The target was a NERD domain-containing protein from Heimdallarchaeum.

Target sequence: MEIDKVSKFILNRLKNGLTNESNLLHELNKAKLNTILMKSNMSIERFYSDVIFTEKERGSLLCNLLFHCSNPDLVLNNINWKDFEIIVSSAFDYSGYSTLHNYRIKTENKSNIEIDVIAFKFPFLFLIDCKYHKKSPPSYYSKAAVLQKKRLDYLIEVFPEIYSDLITRLGLPVRNVVKLIALVVSWKNVPIKISDGVPIVPLFKLSSFLKEIDEFEDEIYKFSFSISYSTSAIS

Starting nanobody, numbered sequentially like the target: DVQLQASGGGSVQAGGSLRLSCVASQNLEDFKFMGWYRQVPGSQRERVALIYDEFTFEAGSVEGRFTISRDNAKNSIYLQMNNLKPEDSAVYYCRAGGRNEYWGQGTQVTVSS

Backbone model:
């Protein structure tokens, strides 16, 4: 199968940073291009300008391209794993989540831990590991789930050290219960699995998973976070 | 050396309640956090609840049923366990963590249907 011309045009624009793709313009499905740009909140003037796209703009374009192109696997072959992380971040953003990309937890006594994406929409705080690879044995995703569960466990143990940062950057509530969940998002479009309590969700099923999370909640390894205000003065 | 003594386990019917206690040999403020863990034979030990200053974390499987608390004057933490289910049956361990890790000896909880 061949990559479609709209996908090729967008990928070339992202790769080259230039708008002068005149040899493709006359063959282009302009309605499809306009749909992708509108969903990405990008004017056609901005797309054709000679400027470098922000990470958010790049993520939005790539995410909408993947959901509207005829062969997303061919599009995926033209992006790198860092792009997959920002695509996942954009998919959460479209579901109404605030997101942080490549979040680093710094400690004095332990190795730094990086979380690919953290996403928050009350009451859920997701810690997401992004798995791009197509050539993976079945154990690849179960190992990823185990590791992401460990990252959640570690985050809980250091949470008071990072809580203020998460409030500021993600808008975590001060007085409400938040549910912390480890998640793996994969490229491979297979049925949703729960491995050792960690959901493994294909990108293309992420939106439906998030809408229907209550149906999975009893199977998911999660923690409820709260702050006690009962008898202590706040200092 | 720090010692943690867990107690309060026992047998109870489903829907019943138990209160676990864990007494530390030193001030609780010396630890970064304390918590309760449980283990069923053949499984890994799992976190049930954690307390860290004013912050508490509760596993989703026990949310709304179990409450962790502490009493610094008695060097103790507690786990109030309400509406117990057969799947709550396990050995419960208290843990104190931070620079070093310490574990209690465990107390058996058995919930019959």
């Amino acid at each position: 199968m061949e990559i479609d011309k709209v996908s090729k045009f967008i990928l070339n624009r992202l790769k080259n940073g230039l708008t002068n793709e005149s040899n493709l313009l006359h063959e282009l499905n302009k309605a499809k291009l306009n749909t992708i740009l509108m969903k990405s909140n990008m004017s056609i003037e901005r797309f054709y300008s000679d400027v470098i796209f922000t990470e958010k703009e790049r993520g939005s374009l790539l995410c909408n391209l993947l959901f509207h192109c005829s062969n997303p696997d061919l599009v995926l072959n033209n992006i790198n794993w860092k792009d997959f992380e920002i695509i996942v971040s954009s998919a959460f953003d479209y579901s109404g989540y605030s997101t942080l990309h490549n979040y680093r937890i710094k400690t004095e006594n332990k190795s730094n831990i990086e979380i690919d994406v953290i996403a928050f929409k009350f009451p859920f705080l997701f810690l997401i590991d992004c798995k791009y690879h197509k050539k993976s044995p079945p154990s690849y995703y179960s190992k990823a789930a185990v590791l992401q569960k460990k990252r959640l466990d570690y985050l809980i143990e250091v949470f008071p050290e990072i809580y203020s940062d998460l409030i500021t950057r993600l808008g975590l509530p001060v007085r409400n219960v938040v549910k912390l969940i480890a998640l793996v998002v994969s490229w491979k479009n297979v049925p949703i699995k729960i491995s050792d309590g960690v959901p493994i969700v294909p990108l293309f099923k992420l939106s439906s998973f998030l809408k229907e999370i209550d149906e999975f909640e009893d199977e998911i390894y999660k923690f409820s976070f709260s702050i006690s205000y009962s008898t202590s003065a706040i200092s | 050396d720090v010692q943690l003594q867990a107690s309060g386990g026992g047998s109870v019917q489903a829907g019943g309640s138990l209160r676990l206690s864990c007494v530390a040999s030193q001030n609780l403020e010396d630890f970064k956090f304390m918590g309760w863990y449980r283990q069923v034979p053949g499984s890994q030990r799992e976190r049930v609840a954690l307390i860290y200053d004013e912050f508490t974390f509760e596993a989703g499987s026990v949310e709304g049923r179990f409450t962790i608390s502490r009493d610094n004057a008695k060097n103790s933490i507690y786990l109030q366990m309400n509406n117990l289910k057969p799947e709550d049956s396990a050995v419960y361990y208290c843990r104190a963590g931070g620079r070093n890790e310490y574990w209690g000896q465990g107390t058996q909880v058995t919930v019959s249907s």

All structures and outcomes described here are unverified model predictions, not measurements.

The first design tried Ala59Leu in the binder's CDR2, where alanine rested against target Phe223. Predicted binding rose sharply. Leucine kept that contact and reached target Tyr221, probably because its longer nonpolar side chain covered more of the aromatic patch. This became the best design so far.

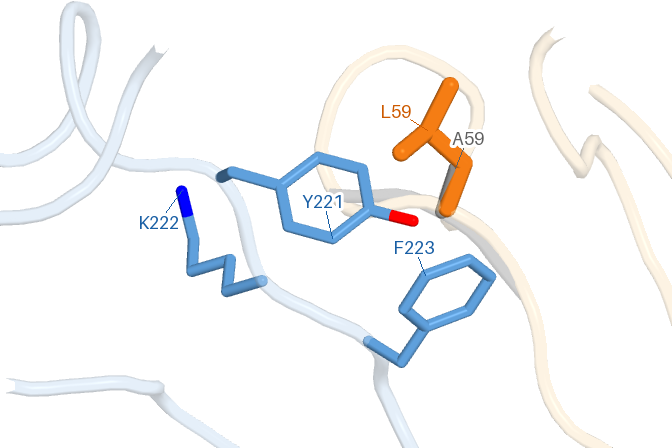
Ala59Leu beside target Tyr221, Lys222 and Phe223, with the old side chain gray, the new one orange and target residues blue. The close-ups each come from a single predicted structure, whose polar contacts are dashed; only those that persist from model to model count as bonds in the text.

Binder Thr56, replaced in Thr56Gln, hydrogen-bonded to target Ser226 through both backbone and side chain. Introducing glutamine decreased the predicted affinity. Those bonds disappeared and Gln56 only grazed the target's strand, suggesting that a long, flexible side chain fitted poorly there.

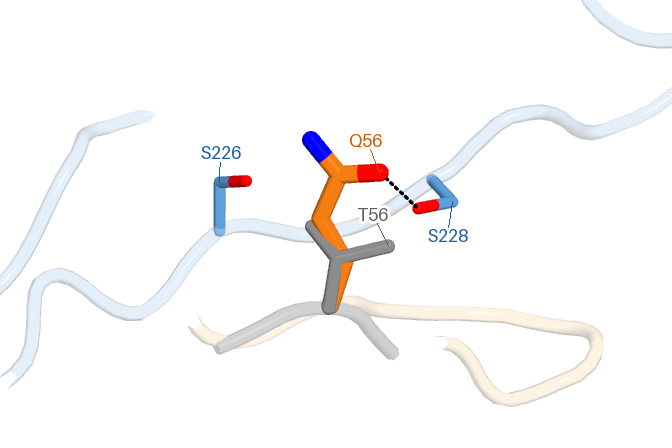
Thr56Gln with target Ser226 and Ser228.

The binder was next altered by Glu58Tyr, at a residue whose backbone paired with that of target Ser224. Its modelled grip stayed about the same. Tyrosine preserved the hydrogen bond, which likely depended little on the side chain. The substitution was set aside.

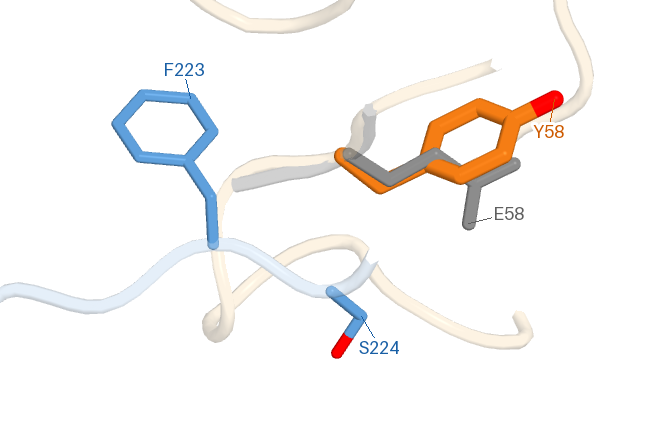
Glu58Tyr with target Phe223 and Ser224.

Leu50Asn changed a CDR2 residue that lay against target Ile156. Applied to the best design so far, it favored binding in the model and was kept. Asparagine made no lasting target contact, while binder Arg47 moved against Ile156 and several other contacts lapsed. These changes did not clearly explain the gain.

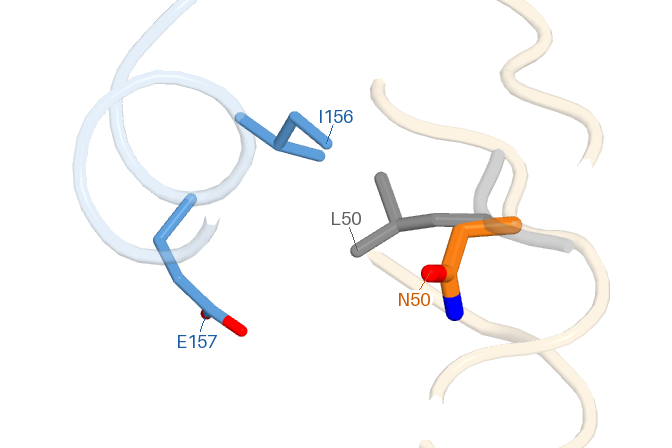
Leu50Asn with target Ile156 and Glu157.

The next design tried Asp53Thr, where the binder's aspartate touched target Pro160. Computed binding dropped. Threonine only brushed target Ser228, and neighboring binder Glu54 lost contact with target Ile227, so the loop may have settled less well.

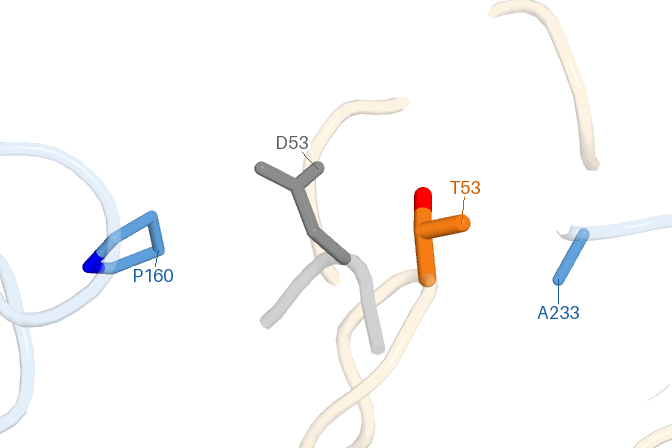
Asp53Thr with target Pro160 and Ala233.

Phe55Leu/Thr56Ile changed two binder residues. Phe55 had nestled among target Phe159, Pro160, Tyr163, Phe225 and Ile227, while Thr56 paired with the Ser226 backbone. Introducing both greatly decreased the predicted affinity, and the model could not place the binder reliably. Neither substitution could be blamed individually.

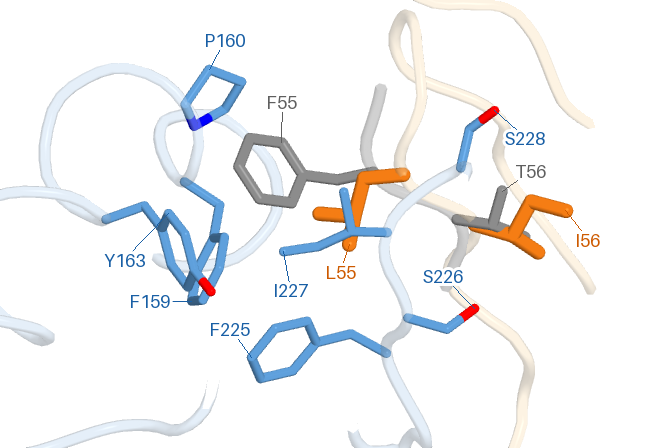
Phe55Leu/Thr56Ile overlaid on the earlier pose, near target Phe159, Pro160, Tyr163 and Phe225 to Ser228.

The binder was then altered by Thr56Asp alone, again at the backbone link to target Ser226. Its predicted grip was greatly loosened, and no dependable pose emerged. Aspartate generally suits extended strands less well than threonine does, which may have undermined the pairing.

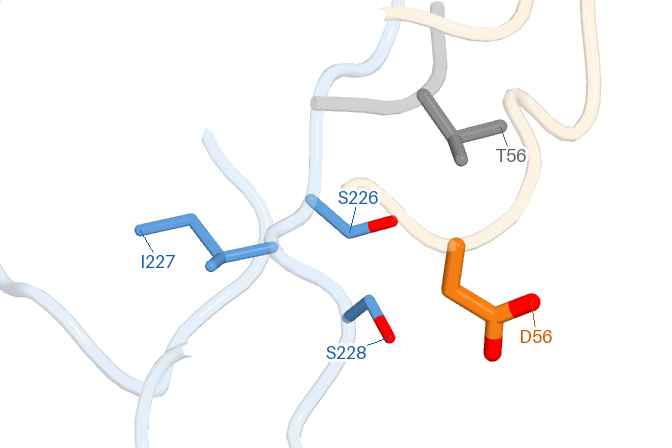
Thr56Asp overlaid on the earlier pose, with target Ser226, Ile227 and Ser228.

Tyr52Glu replaced a binder ring that contacted target Ile156, Glu157 and Pro160 and hydrogen-bonded to Glu157. It strongly disfavored modelled binding, leaving the binder's placement uncertain. Losing the ring and putting a negative charge beside Glu157 were both plausible causes.

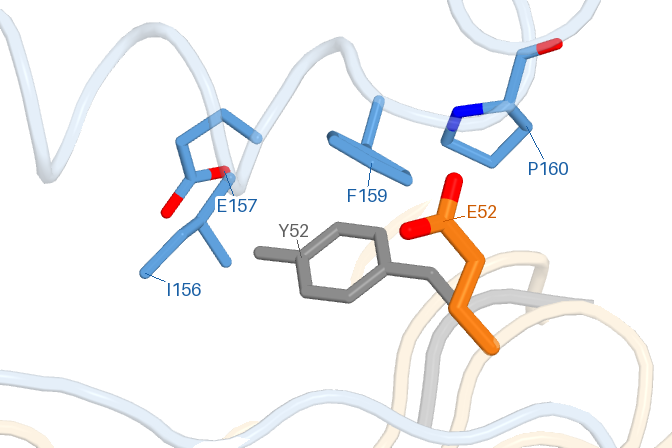
Tyr52Glu overlaid on the earlier pose, with target Ile156, Glu157, Phe159 and Pro160.

Another design tried Tyr52Asn/Phe57Ser, changing the same tyrosine along with a binder phenylalanine seated against target Ile156, Phe159 and Phe225. Binding fell steeply, according to the model. Asn52 scarcely reached Pro160, Ser57 retained only Phe225, and binder Arg47 lost its salt bridge to target Asp153. Small polar residues probably left the hydrophobic surface poorly covered, though their separate effects were unresolved.

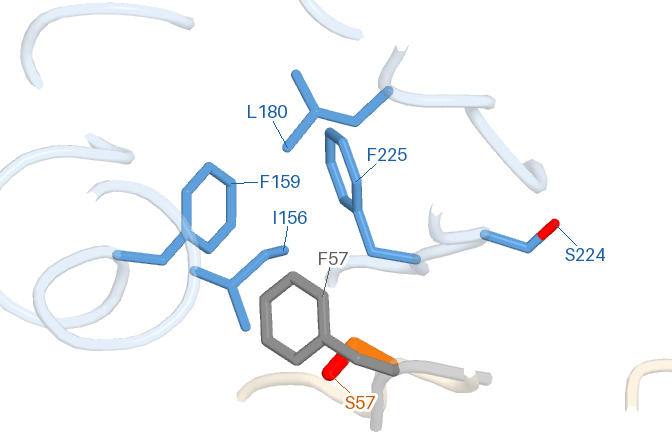
Phe57Ser with target Ile156, Phe159, Leu180, Ser224 and Phe225.

Phe55Ala/Glu58Tyr combined changes at the binder's ring beside target Phe159, Pro160, Tyr163, Phe225 and Ile227 and at its backbone link to Ser224. Introducing them increased the predicted affinity, and both were carried forward. Ala55 touched only Phe159, and Tyr58 kept the backbone bond. Binder Glu54 shifted from Ile227 onto Pro160, while Tyr52 gained hydrogen bonds to the backbone of target Ile156 and Glu157. The smaller alanine may have let its neighbors settle, but it was never tested alone, and Glu58Tyr had been neutral only in an earlier background.

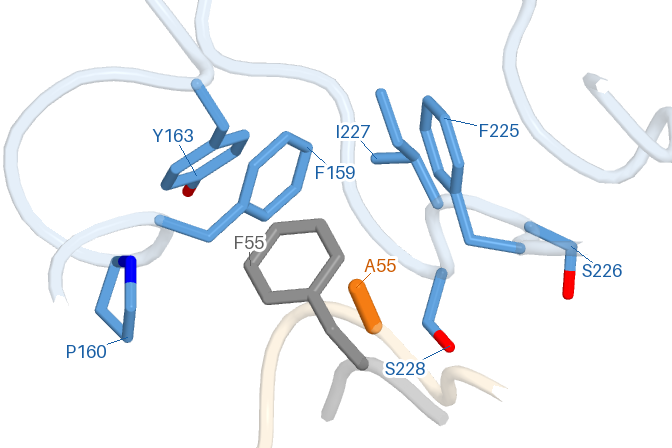
Phe55Ala with target Phe159, Pro160, Tyr163 and Phe225 to Ser228.

The binder was next altered by Glu54Gly. Glutamate had lain against target Pro160, Tyr163 and Tyr229 and paired with the Ser228 backbone. The computed grip was loosened. Glycine retained only the backbone bond, suggesting that the side chain's packing mattered, although added loop flexibility could also have contributed.

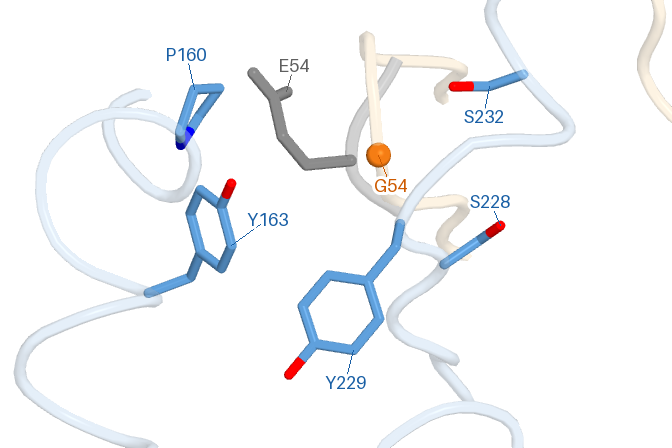
Glu54Gly with target Pro160, Tyr163, Ser228, Tyr229 and Ser232.

Asp53Met changed a binder residue that by now only skimmed target Ser228 and Tyr229. It was roughly neutral for predicted binding and was not adopted. Methionine likewise barely reached Ser228. The position appeared peripheral, though the earlier loss with threonine suggested that it could still influence the loop.

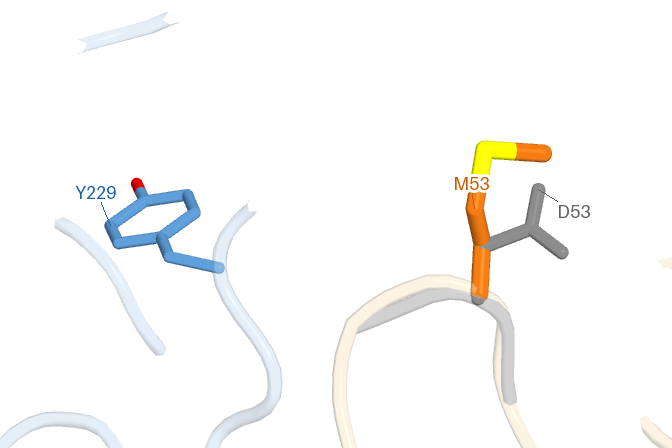
Asp53Met with target Tyr229.

The following design tried Tyr52Phe, removing the hydroxyl from a binder residue that touched target Pro160 and hydrogen-bonded to the Ile156 and Glu157 backbone. Modelled binding held about steady. Phenylalanine lost those bonds but packed against Ile156 and Pro160. Considering the glutamate result too, the ring seemed more important than the hydroxyl. Tyrosine was retained.

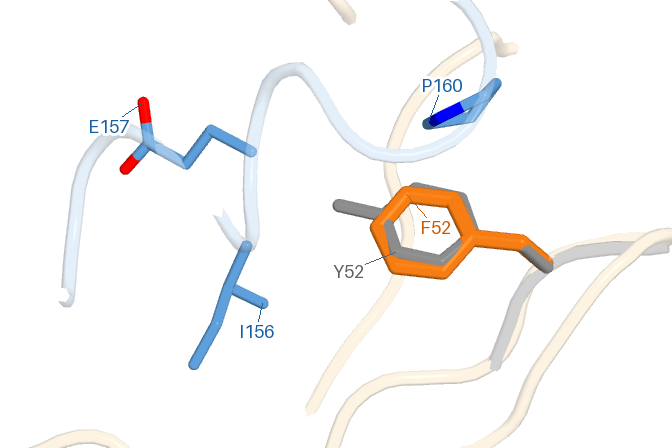
Tyr52Phe with target Ile156, Glu157 and Pro160.

Thr56Tyr returned to the binder residue paired with target Ser226. Introducing it greatly decreased the predicted affinity. The pose shifted, with Tyr56 pairing with target Ser228 and touching Tyr229, Ser230 and Thr231. Binder Gly60 paired with Ser224, and binder Tyr37 and Arg47 lost their bonds to target Glu157. The bulky ring apparently pushed the strand out of register, at a cost its new contacts did not repay.

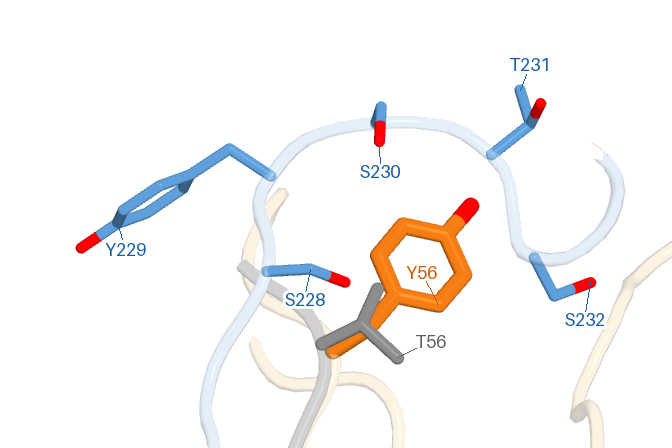
Thr56Tyr with target Ser228 to Ser232, the old binder overlaid on the new pose.

The binder was also altered by Phe57Lys, at the ring resting on target Ile156, Phe159 and Phe225. Its predicted grip was greatly loosened, with no trustworthy pose. A charged side chain was probably a poor match for this nonpolar pocket.

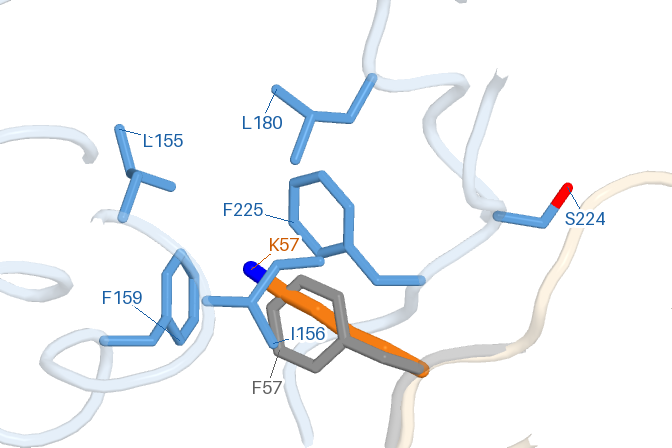
Phe57Lys overlaid on the earlier pose, with target Leu155, Ile156, Phe159, Leu180, Ser224 and Phe225.

The best design overall carried Leu50Asn/Phe55Ala/Glu58Tyr/Ala59Leu. It had a confidently modelled interface and was predicted to bind far better than the starting nanobody.

Final sequence: DVQLQASGGGSVQAGGSLRLSCVASQNLEDFKFMGWYRQVPGSQRERVANIYDEATFYLGSVEGRFTISRDNAKNSIYLQMNNLKPEDSAVYYCRAGGRNEYWGQGTQVTVSS

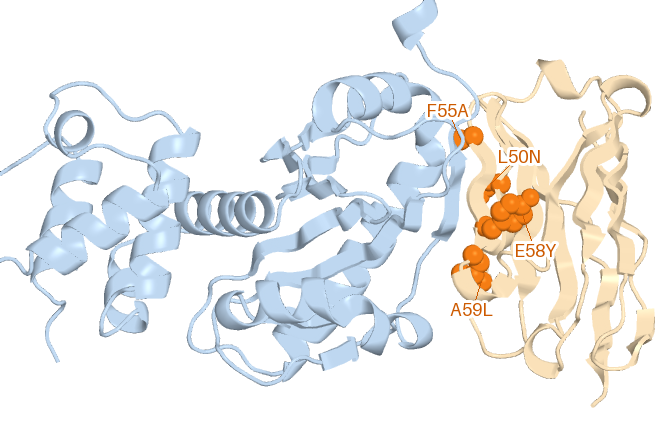
The final complex, with the target pale blue, the binder pale orange and side chains that differ from the start as orange spheres.

The predictions favored a binder that paired backbone to backbone, through positions 54, 56, 58 and 60, with target Ser228, Ser226, Ser224 and Lys222. Threonine was preferred at 56, while 58 accepted glutamate or tyrosine. Beside this strand, they favored leucine at 59 over target Tyr221 and Phe223, phenylalanine at 57 against Ile156, Phe159 and Phe225, an aromatic ring at 52 by Pro160, and glutamate over glycine at 54. Asparagine was preferred to leucine at 50, and alanine served at 55 when accompanied by Tyr58. Binder Arg47, Arg95 and Tyr37 complemented target Glu157, with Arg47 also bridging to Asp153, although none of them was varied. The changes to avoid, according to the model, were glutamate at 52, lysine at 57, small polar residues at both together, threonine at 53, and glutamine, aspartate or tyrosine at 56.